# Designing a minibinder against a transposase

The target is a transposase, or possibly one domain of it.

Target sequence: MLVNWTQPKHVFIVCGKTDLRKGIDGLAAVVAENYDLDLFDDSLFLFCGTRNDRFKGLYWDGEGFILLYKRFENGGLRWPRHRNDAVQLSRRQIKLLLEGISPLPVKRVKPASNGHLY

Starting binder, 85 residues: GLYPPSRTMNQILEILAEAAKDPYTELEVEKDGNDIDVYVKKGGETVLEVHYQNKNGKYTFEEFKEIVETYYEKAKEIYKERLKQ

Predicted structure:
């Protein structure tokens, strides 16, 4: 695991391509300007650029930012490139992403709410 | 002083412990102004970077470096012993 996923309250994947030459302040601006999400709410944001063998993660830990960069030796990421949103990932989806599988292949599950049974 | 580490430090140490599972990696820690950069290299190539914004100077560079290097080397020893078993 690149980050202990049990510690961040939220993990977001920033879909599309992000300029990974950006540092902490640049990536924080991407989040603040484009997604109306709270950078400071114990959240990890994941970014991918044009190359699928690497990503960056931006995390506010209550005292400062951590910027993580990881490059994979083999295989690549299946990053959502046809969307322009930031999506919260479950622990299962994070695991899929890190295994080189698209994190958003999960089919929509019918809501169990409202007492309707199917 | 010694542990328990701050929350920031704990996050960084967990990242480094995962990297330490690969016995062919080496840790480098560098000062970048007020910030601290941690690199994990394999065969001269950087495979992991952690850039820490040392806001409020919670750790001196020397304290930070000692903590992460000590932890990383301990983690490598633990994983090396597991491989023998």

The site centres on a target strand running from Phe65 to Arg71, with nearby loops and the N-terminal segment. The binder's third strand pairs with that strand, and its first helix lies alongside.

All structures and binding outcomes here are computed, with no measured affinities behind them. Each trial mutates the incumbent, the best binder so far, and is compared with it.

## 1. R7S + E18L + E45K

Binder Arg7 forms a salt bridge with target Asp42 and a hydrogen bond with target Tyr59. Binder Glu18 hydrogen-bonds to target Met1's backbone, and binder Glu45 pairs with target Arg71. What happens when all three change?

Prediction: The predicted effect is negative, and no reliable pose emerges. Lost charge pairs may contribute, but no mutation can be singled out.

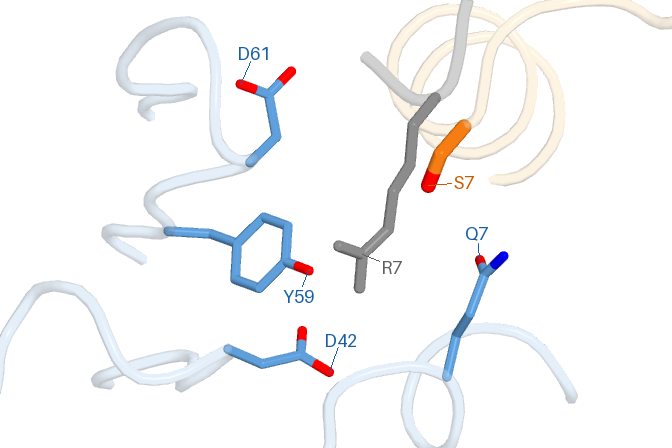
R7S near target Gln7, Asp42, Tyr59 and Asp61, with the old side chain gray, the new one orange and target residues blue. Dashes in these pictures mark polar contacts in a single prediction; the text goes by what most predictions agree on, which may be fewer bonds.

## 2. R7K + T8K + Q11F

Beside Arg7 in the first helix, Thr8 touches target Asp61 and Ile66, while Gln11 meets target Gln7 and Tyr59. How do two lysines and an aromatic ring fare?

Prediction: Predicted affinity increases, and this becomes the incumbent. Lys7 keeps the bridge to target Asp42, Lys8 forms one with target Asp61, and Phe11 nestles against target Pro8, Leu44, Tyr59, Ile66 and Leu68. Covering this hydrophobic patch and matching the nearby acids probably outweigh some contacts lost elsewhere.

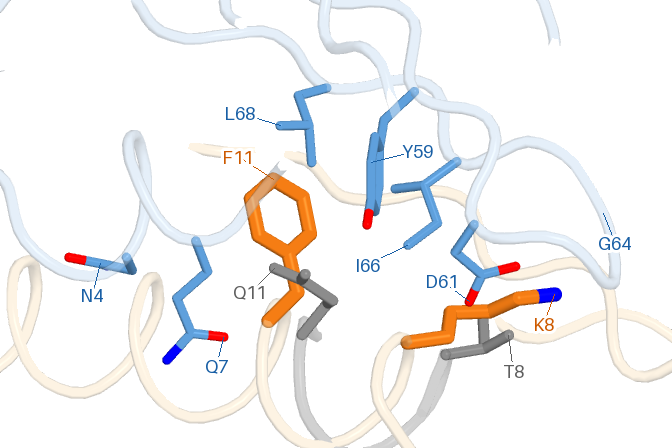
Q11F and T8K with target Gln7, Tyr59, Asp61, Ile66 and Leu68.

## 3. Q53F + K55R + K58M

In a binder loop, Gln53 touches target Ile24 and Phe65, hydrogen-bonding to the latter's backbone. Binder Lys55 and Lys58 graze target Glu63. What does a more hydrophobic loop do?

Prediction: It is expected to hurt badly, leaving the pose uncertain. Phenylalanine lacks glutamine's hydrogen-bonding amide, one possible cause among the three changes.

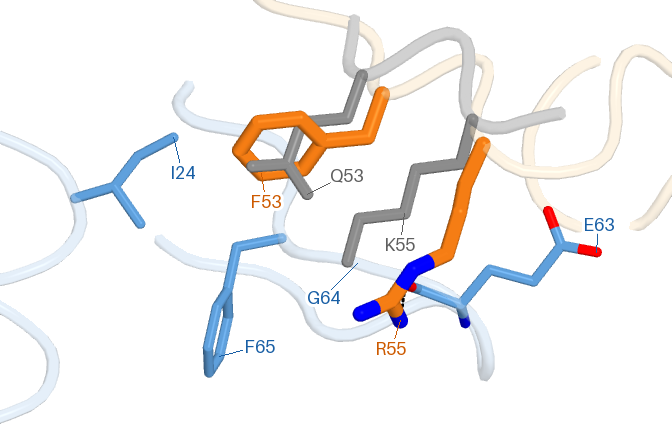
Q53F and K55R near target Ile24, Glu63 and Phe65.

## 4. F11H + I15N + H51V

Binder Phe11 covers the hydrophobic patch, Ile15 rests on target Trp5 and Leu68, and binder His51 pairs backbones with target Leu67. How does the interface respond?

Prediction: The variant comes out far behind in the prediction, without a dependable pose. More polar side chains at 11 and 15 probably suit their greasy surroundings poorly, though Val51 could also matter.

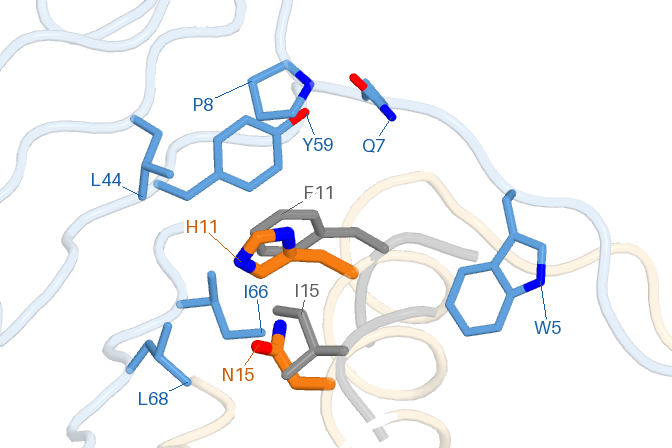
F11H and I15N near target Trp5, Leu44, Tyr59 and Leu68.

## 5. L16H + E18H + K42N

In the first helix, Leu16 has no lasting target contact and Glu18 brushes target Asn4. Lys42, on the binder's second strand, pairs with target Glu73. What follows from replacing them?

Prediction: The binder is much less likely to bind, by the model, and has no clear placement. Asparagine cannot keep the salt bridge, but either histidine may share responsibility.

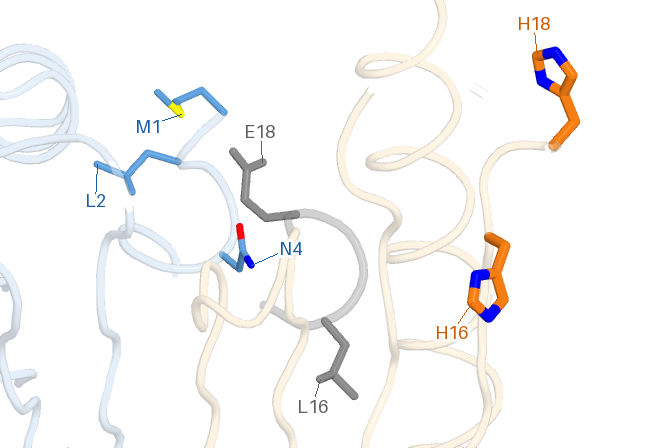
E18H and L16H, laid onto the earlier design's pose, with target Met1, Leu2 and Asn4.

## 6. E18R

Binder Glu18 only skims target Asn4. Does reversing its charge matter?

Prediction: Predicted affinity decreases, and the pose becomes unreliable. So light a contact does not explain the loss.

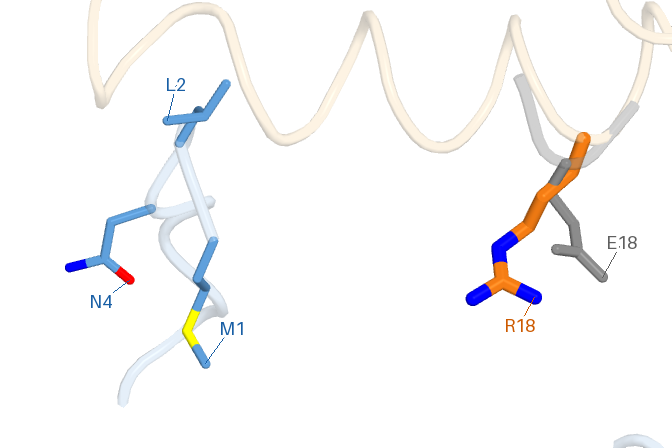
E18R near target Met1, Leu2 and Asn4.

## 7. F11Q + E30R + V50L

Binder Phe11 sits on the patch, third-strand Val50 touches target Leu68, and first-strand Glu30 has no regular target partner. What does this combination do?

Prediction: The predicted effect is strongly negative, with no settled pose. Losing the ring is a plausible cause, which this trial cannot isolate.

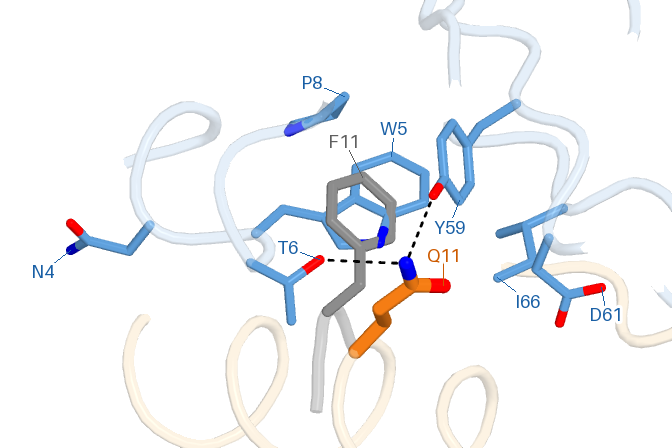
F11Q near target Trp5, Pro8, Tyr59 and Ile66.

## 8. E18K

Binder Glu18 still lies lightly against target Asn4. How does lysine fare there?

Prediction: It is expected to hurt greatly, and no convincing pose appears. Both basic replacements lose, suggesting that charge matters here, although the contacts do not show why.

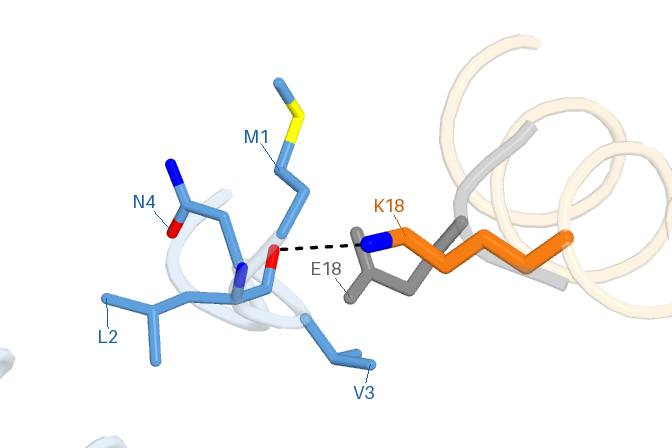
E18K beside target Met1, Leu2, Val3 and Asn4.

## 9. Y3P + E45K

Binder Tyr3, in the opening loop, makes no stable target contact, while third-strand Glu45 bridges to target Arg71. What changes with proline and lysine?

Prediction: Predicted affinity is about the same, and the incumbent stays. Neither new residue engages the target, and binder Lys8 loses its backbone hydrogen bond to target Asp61. The bridge to target Arg71 appears dispensable.

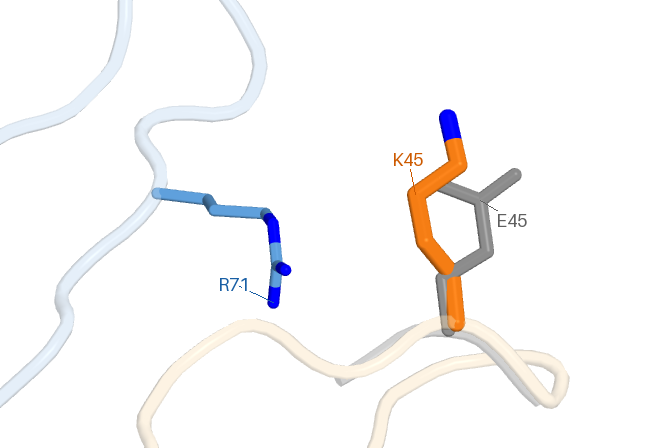
E45K beside target Arg71.

## 10. Q53A

Binder Gln53 touches target Ile24 and Phe65, with a hydrogen bond to the latter's backbone. What if it shrinks to alanine?

Prediction: Predicted affinity decreases sharply, and the placement is doubtful. Like phenylalanine earlier, alanine has no amide, so glutamine's polar side chain may secure this end of the strand pairing.

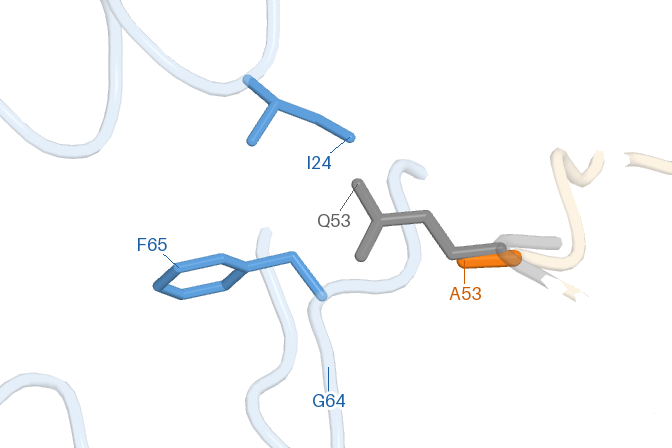
Q53A near target Ile24, Gly64 and Phe65.

## 11. F11Q

Binder Phe11 lies against target Pro8, Leu44, Tyr59, Ile66 and Leu68. What does restoring the original glutamine do by itself?

Prediction: The variant falls far behind in the prediction, with no trustworthy pose. This isolates the ring's importance in the incumbent, probably because an amide covers the patch poorly.

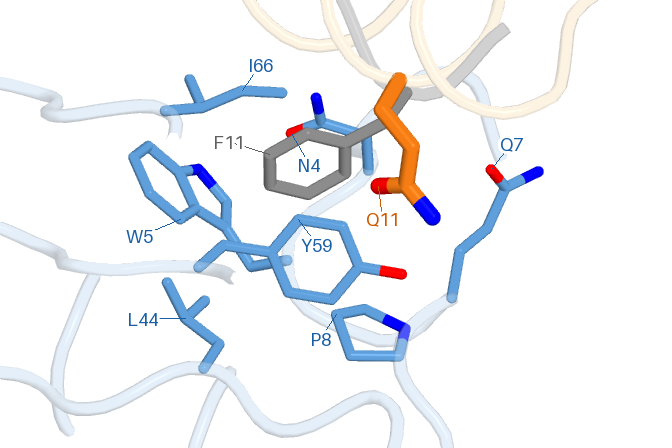
F11Q with target Pro8, Leu44, Tyr59 and Ile66.

## 12. A19E + K74E

Neither Ala19 in the binder's first helix nor Lys74 in its second holds a target contact. What do two glutamates bring?

Prediction: Predicted affinity increases greatly, giving a new incumbent. Glu19 forms a salt bridge with target Lys70, and binder Glu14 gains contact with target Trp5. The bridge is the likeliest explanation, though Glu74, still without a partner, may contribute indirectly.

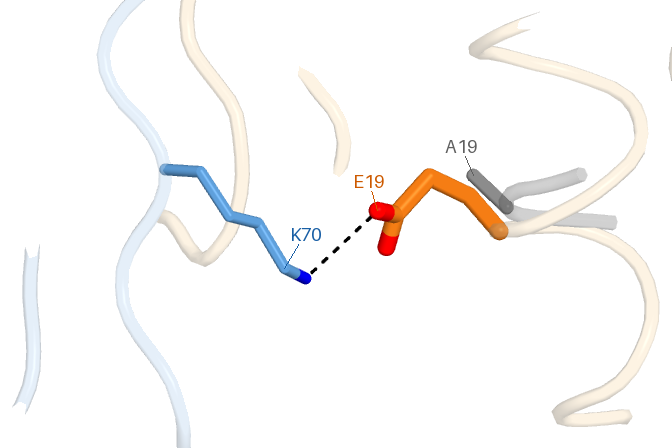
A19E beside target Lys70.

## 13. P5L

Binder Pro5, shortly before the first helix, has no persistent target contact. Does leucine make a difference?

Prediction: The predicted effect is positive, and the mutation is carried forward. Leu5 makes no steady contact either, but binder Lys7 gains a hydrogen bond to target Gln7's backbone. Removing proline's constraint may let the helix settle differently.

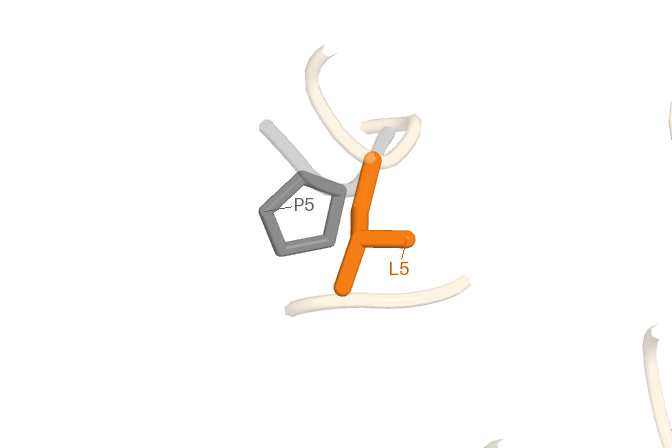
P5L, with no target residue close enough to draw.

## 14. F11Q

Binder Phe11 now touches target Trp5 and Gln7 as well as the patch. How does glutamine fare in this setting?

Prediction: Binding is far less likely, by the model, and no firm pose is found. The intervening gains apparently cannot replace the ring's packing.

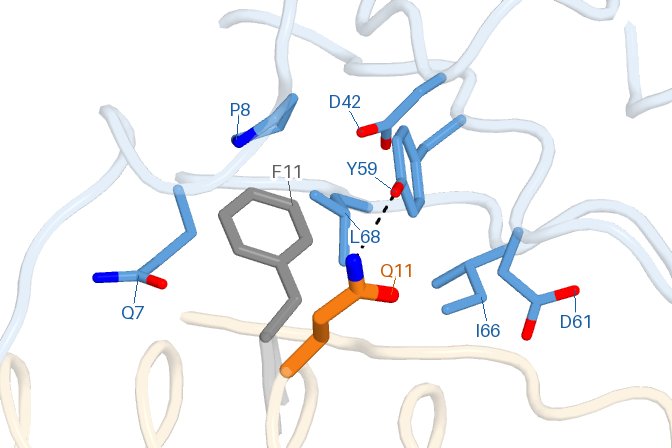
F11Q near target Gln7, Pro8, Tyr59, Ile66 and Leu68.

## 15. Y39F + I78E

Tyr39 in the binder's second strand and Ile78 in its second helix both lack steady target contacts. What comes of removing a hydroxyl and adding a charge?

Prediction: The predicted effect is roughly neutral, so the incumbent remains. Neither replacement engages the target, which probably explains the indifference.

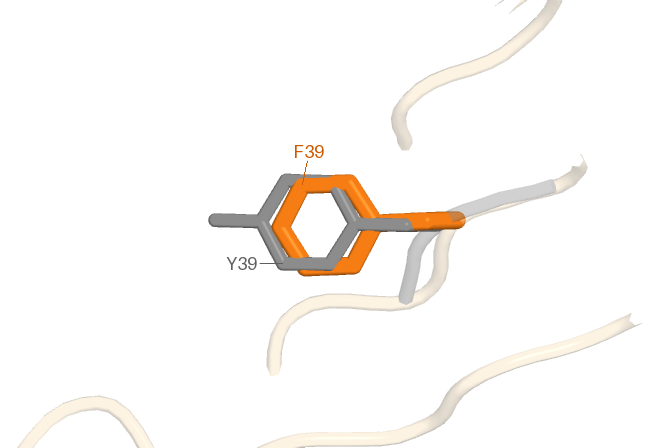
Y39F, with no target residue near enough to show.

## 16. S6T + V50I

Binder Ser6, just before the first helix, grazes target Asp61, and third-strand Val50 brushes target Ile66, Leu67 and Leu68. What does an extra carbon on each do?

Prediction: The pair comes out behind in the prediction. Ile50 packs against target Leu68 and the helix gains contacts with target Met1 and Trp5, but Thr6 disengages. Binder Lys7 loses its hydrogen bond to target Gln7 and its packing on target Asp42 and Asp61. The added bulk may shift the helix.

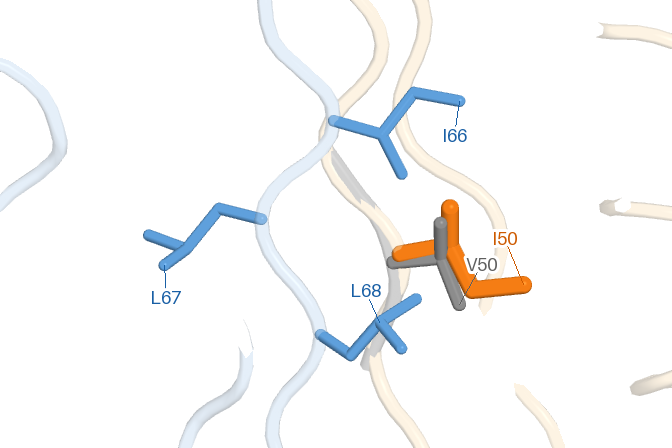
V50I with target Ile66, Leu67 and Leu68.

## 17. K7N + F11V + E18L

Binder Lys7 bridges to target Asp42, Phe11 spans the patch, and Glu18 skims the target's N-terminus. How do asparagine, valine and leucine compare?

Prediction: Predicted affinity decreases steeply. Asn7 touches target Tyr59 but forms no salt bridge, Val11 reaches only target Pro8 and Tyr59, and Leu18 grazes target Leu98. Valine seems too small for the patch, though the mutations cannot be separated.

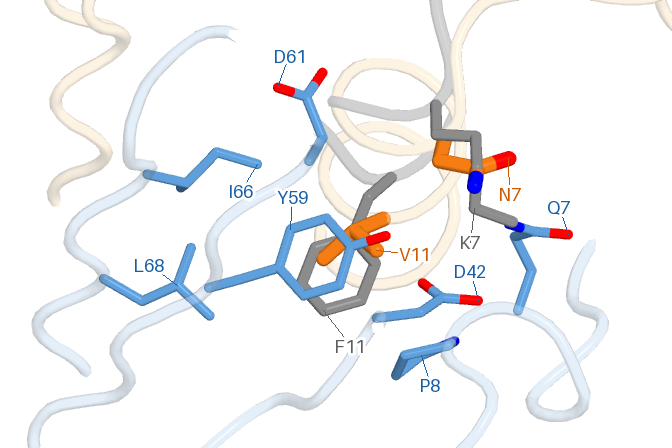
F11V and K7N near target Pro8, Asp42, Tyr59 and Ile66.

## What the target wants

The best design comes from trial 13 and carries P5L + R7K + T8K + Q11F + A19E + K74E. It comes out far ahead of the start in the prediction, with a confidently modelled interface.

Final sequence: GLYPLSKKMNFILEILAEEAKDPYTELEVEKDGNDIDVYVKKGGETVLEVHYQNKNGKYTFEEFKEIVETYYEEAKEIYKERLKQ

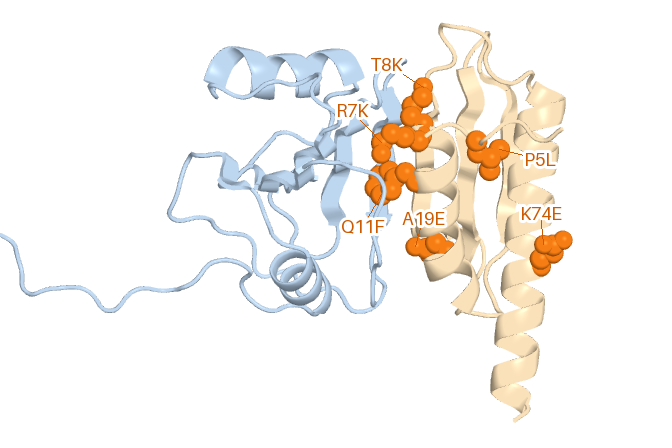
The whole final complex, with the target pale blue, the binder pale orange and side chains that differ from the start as orange spheres.

The predictions favor a binder whose Val47, Glu49, His51 and Gln53 pair backbones with the target strand, while a large hydrophobic ring at binder position 11 covers target Pro8, Leu44, Tyr59, Ile66 and Leu68. They also favor glutamine at binder position 53, leucine over proline at 5, and keeping glutamate at 18.

Around that core, the favored design matches charges: lysines at binder positions 7 and 8 face target Asp42 and Asp61, and glutamate at 19 faces target Lys70. None of these was tested alone.

The predictions argue against polar or small side chains at binder position 11, basic ones at 18, and removing the amide at 53.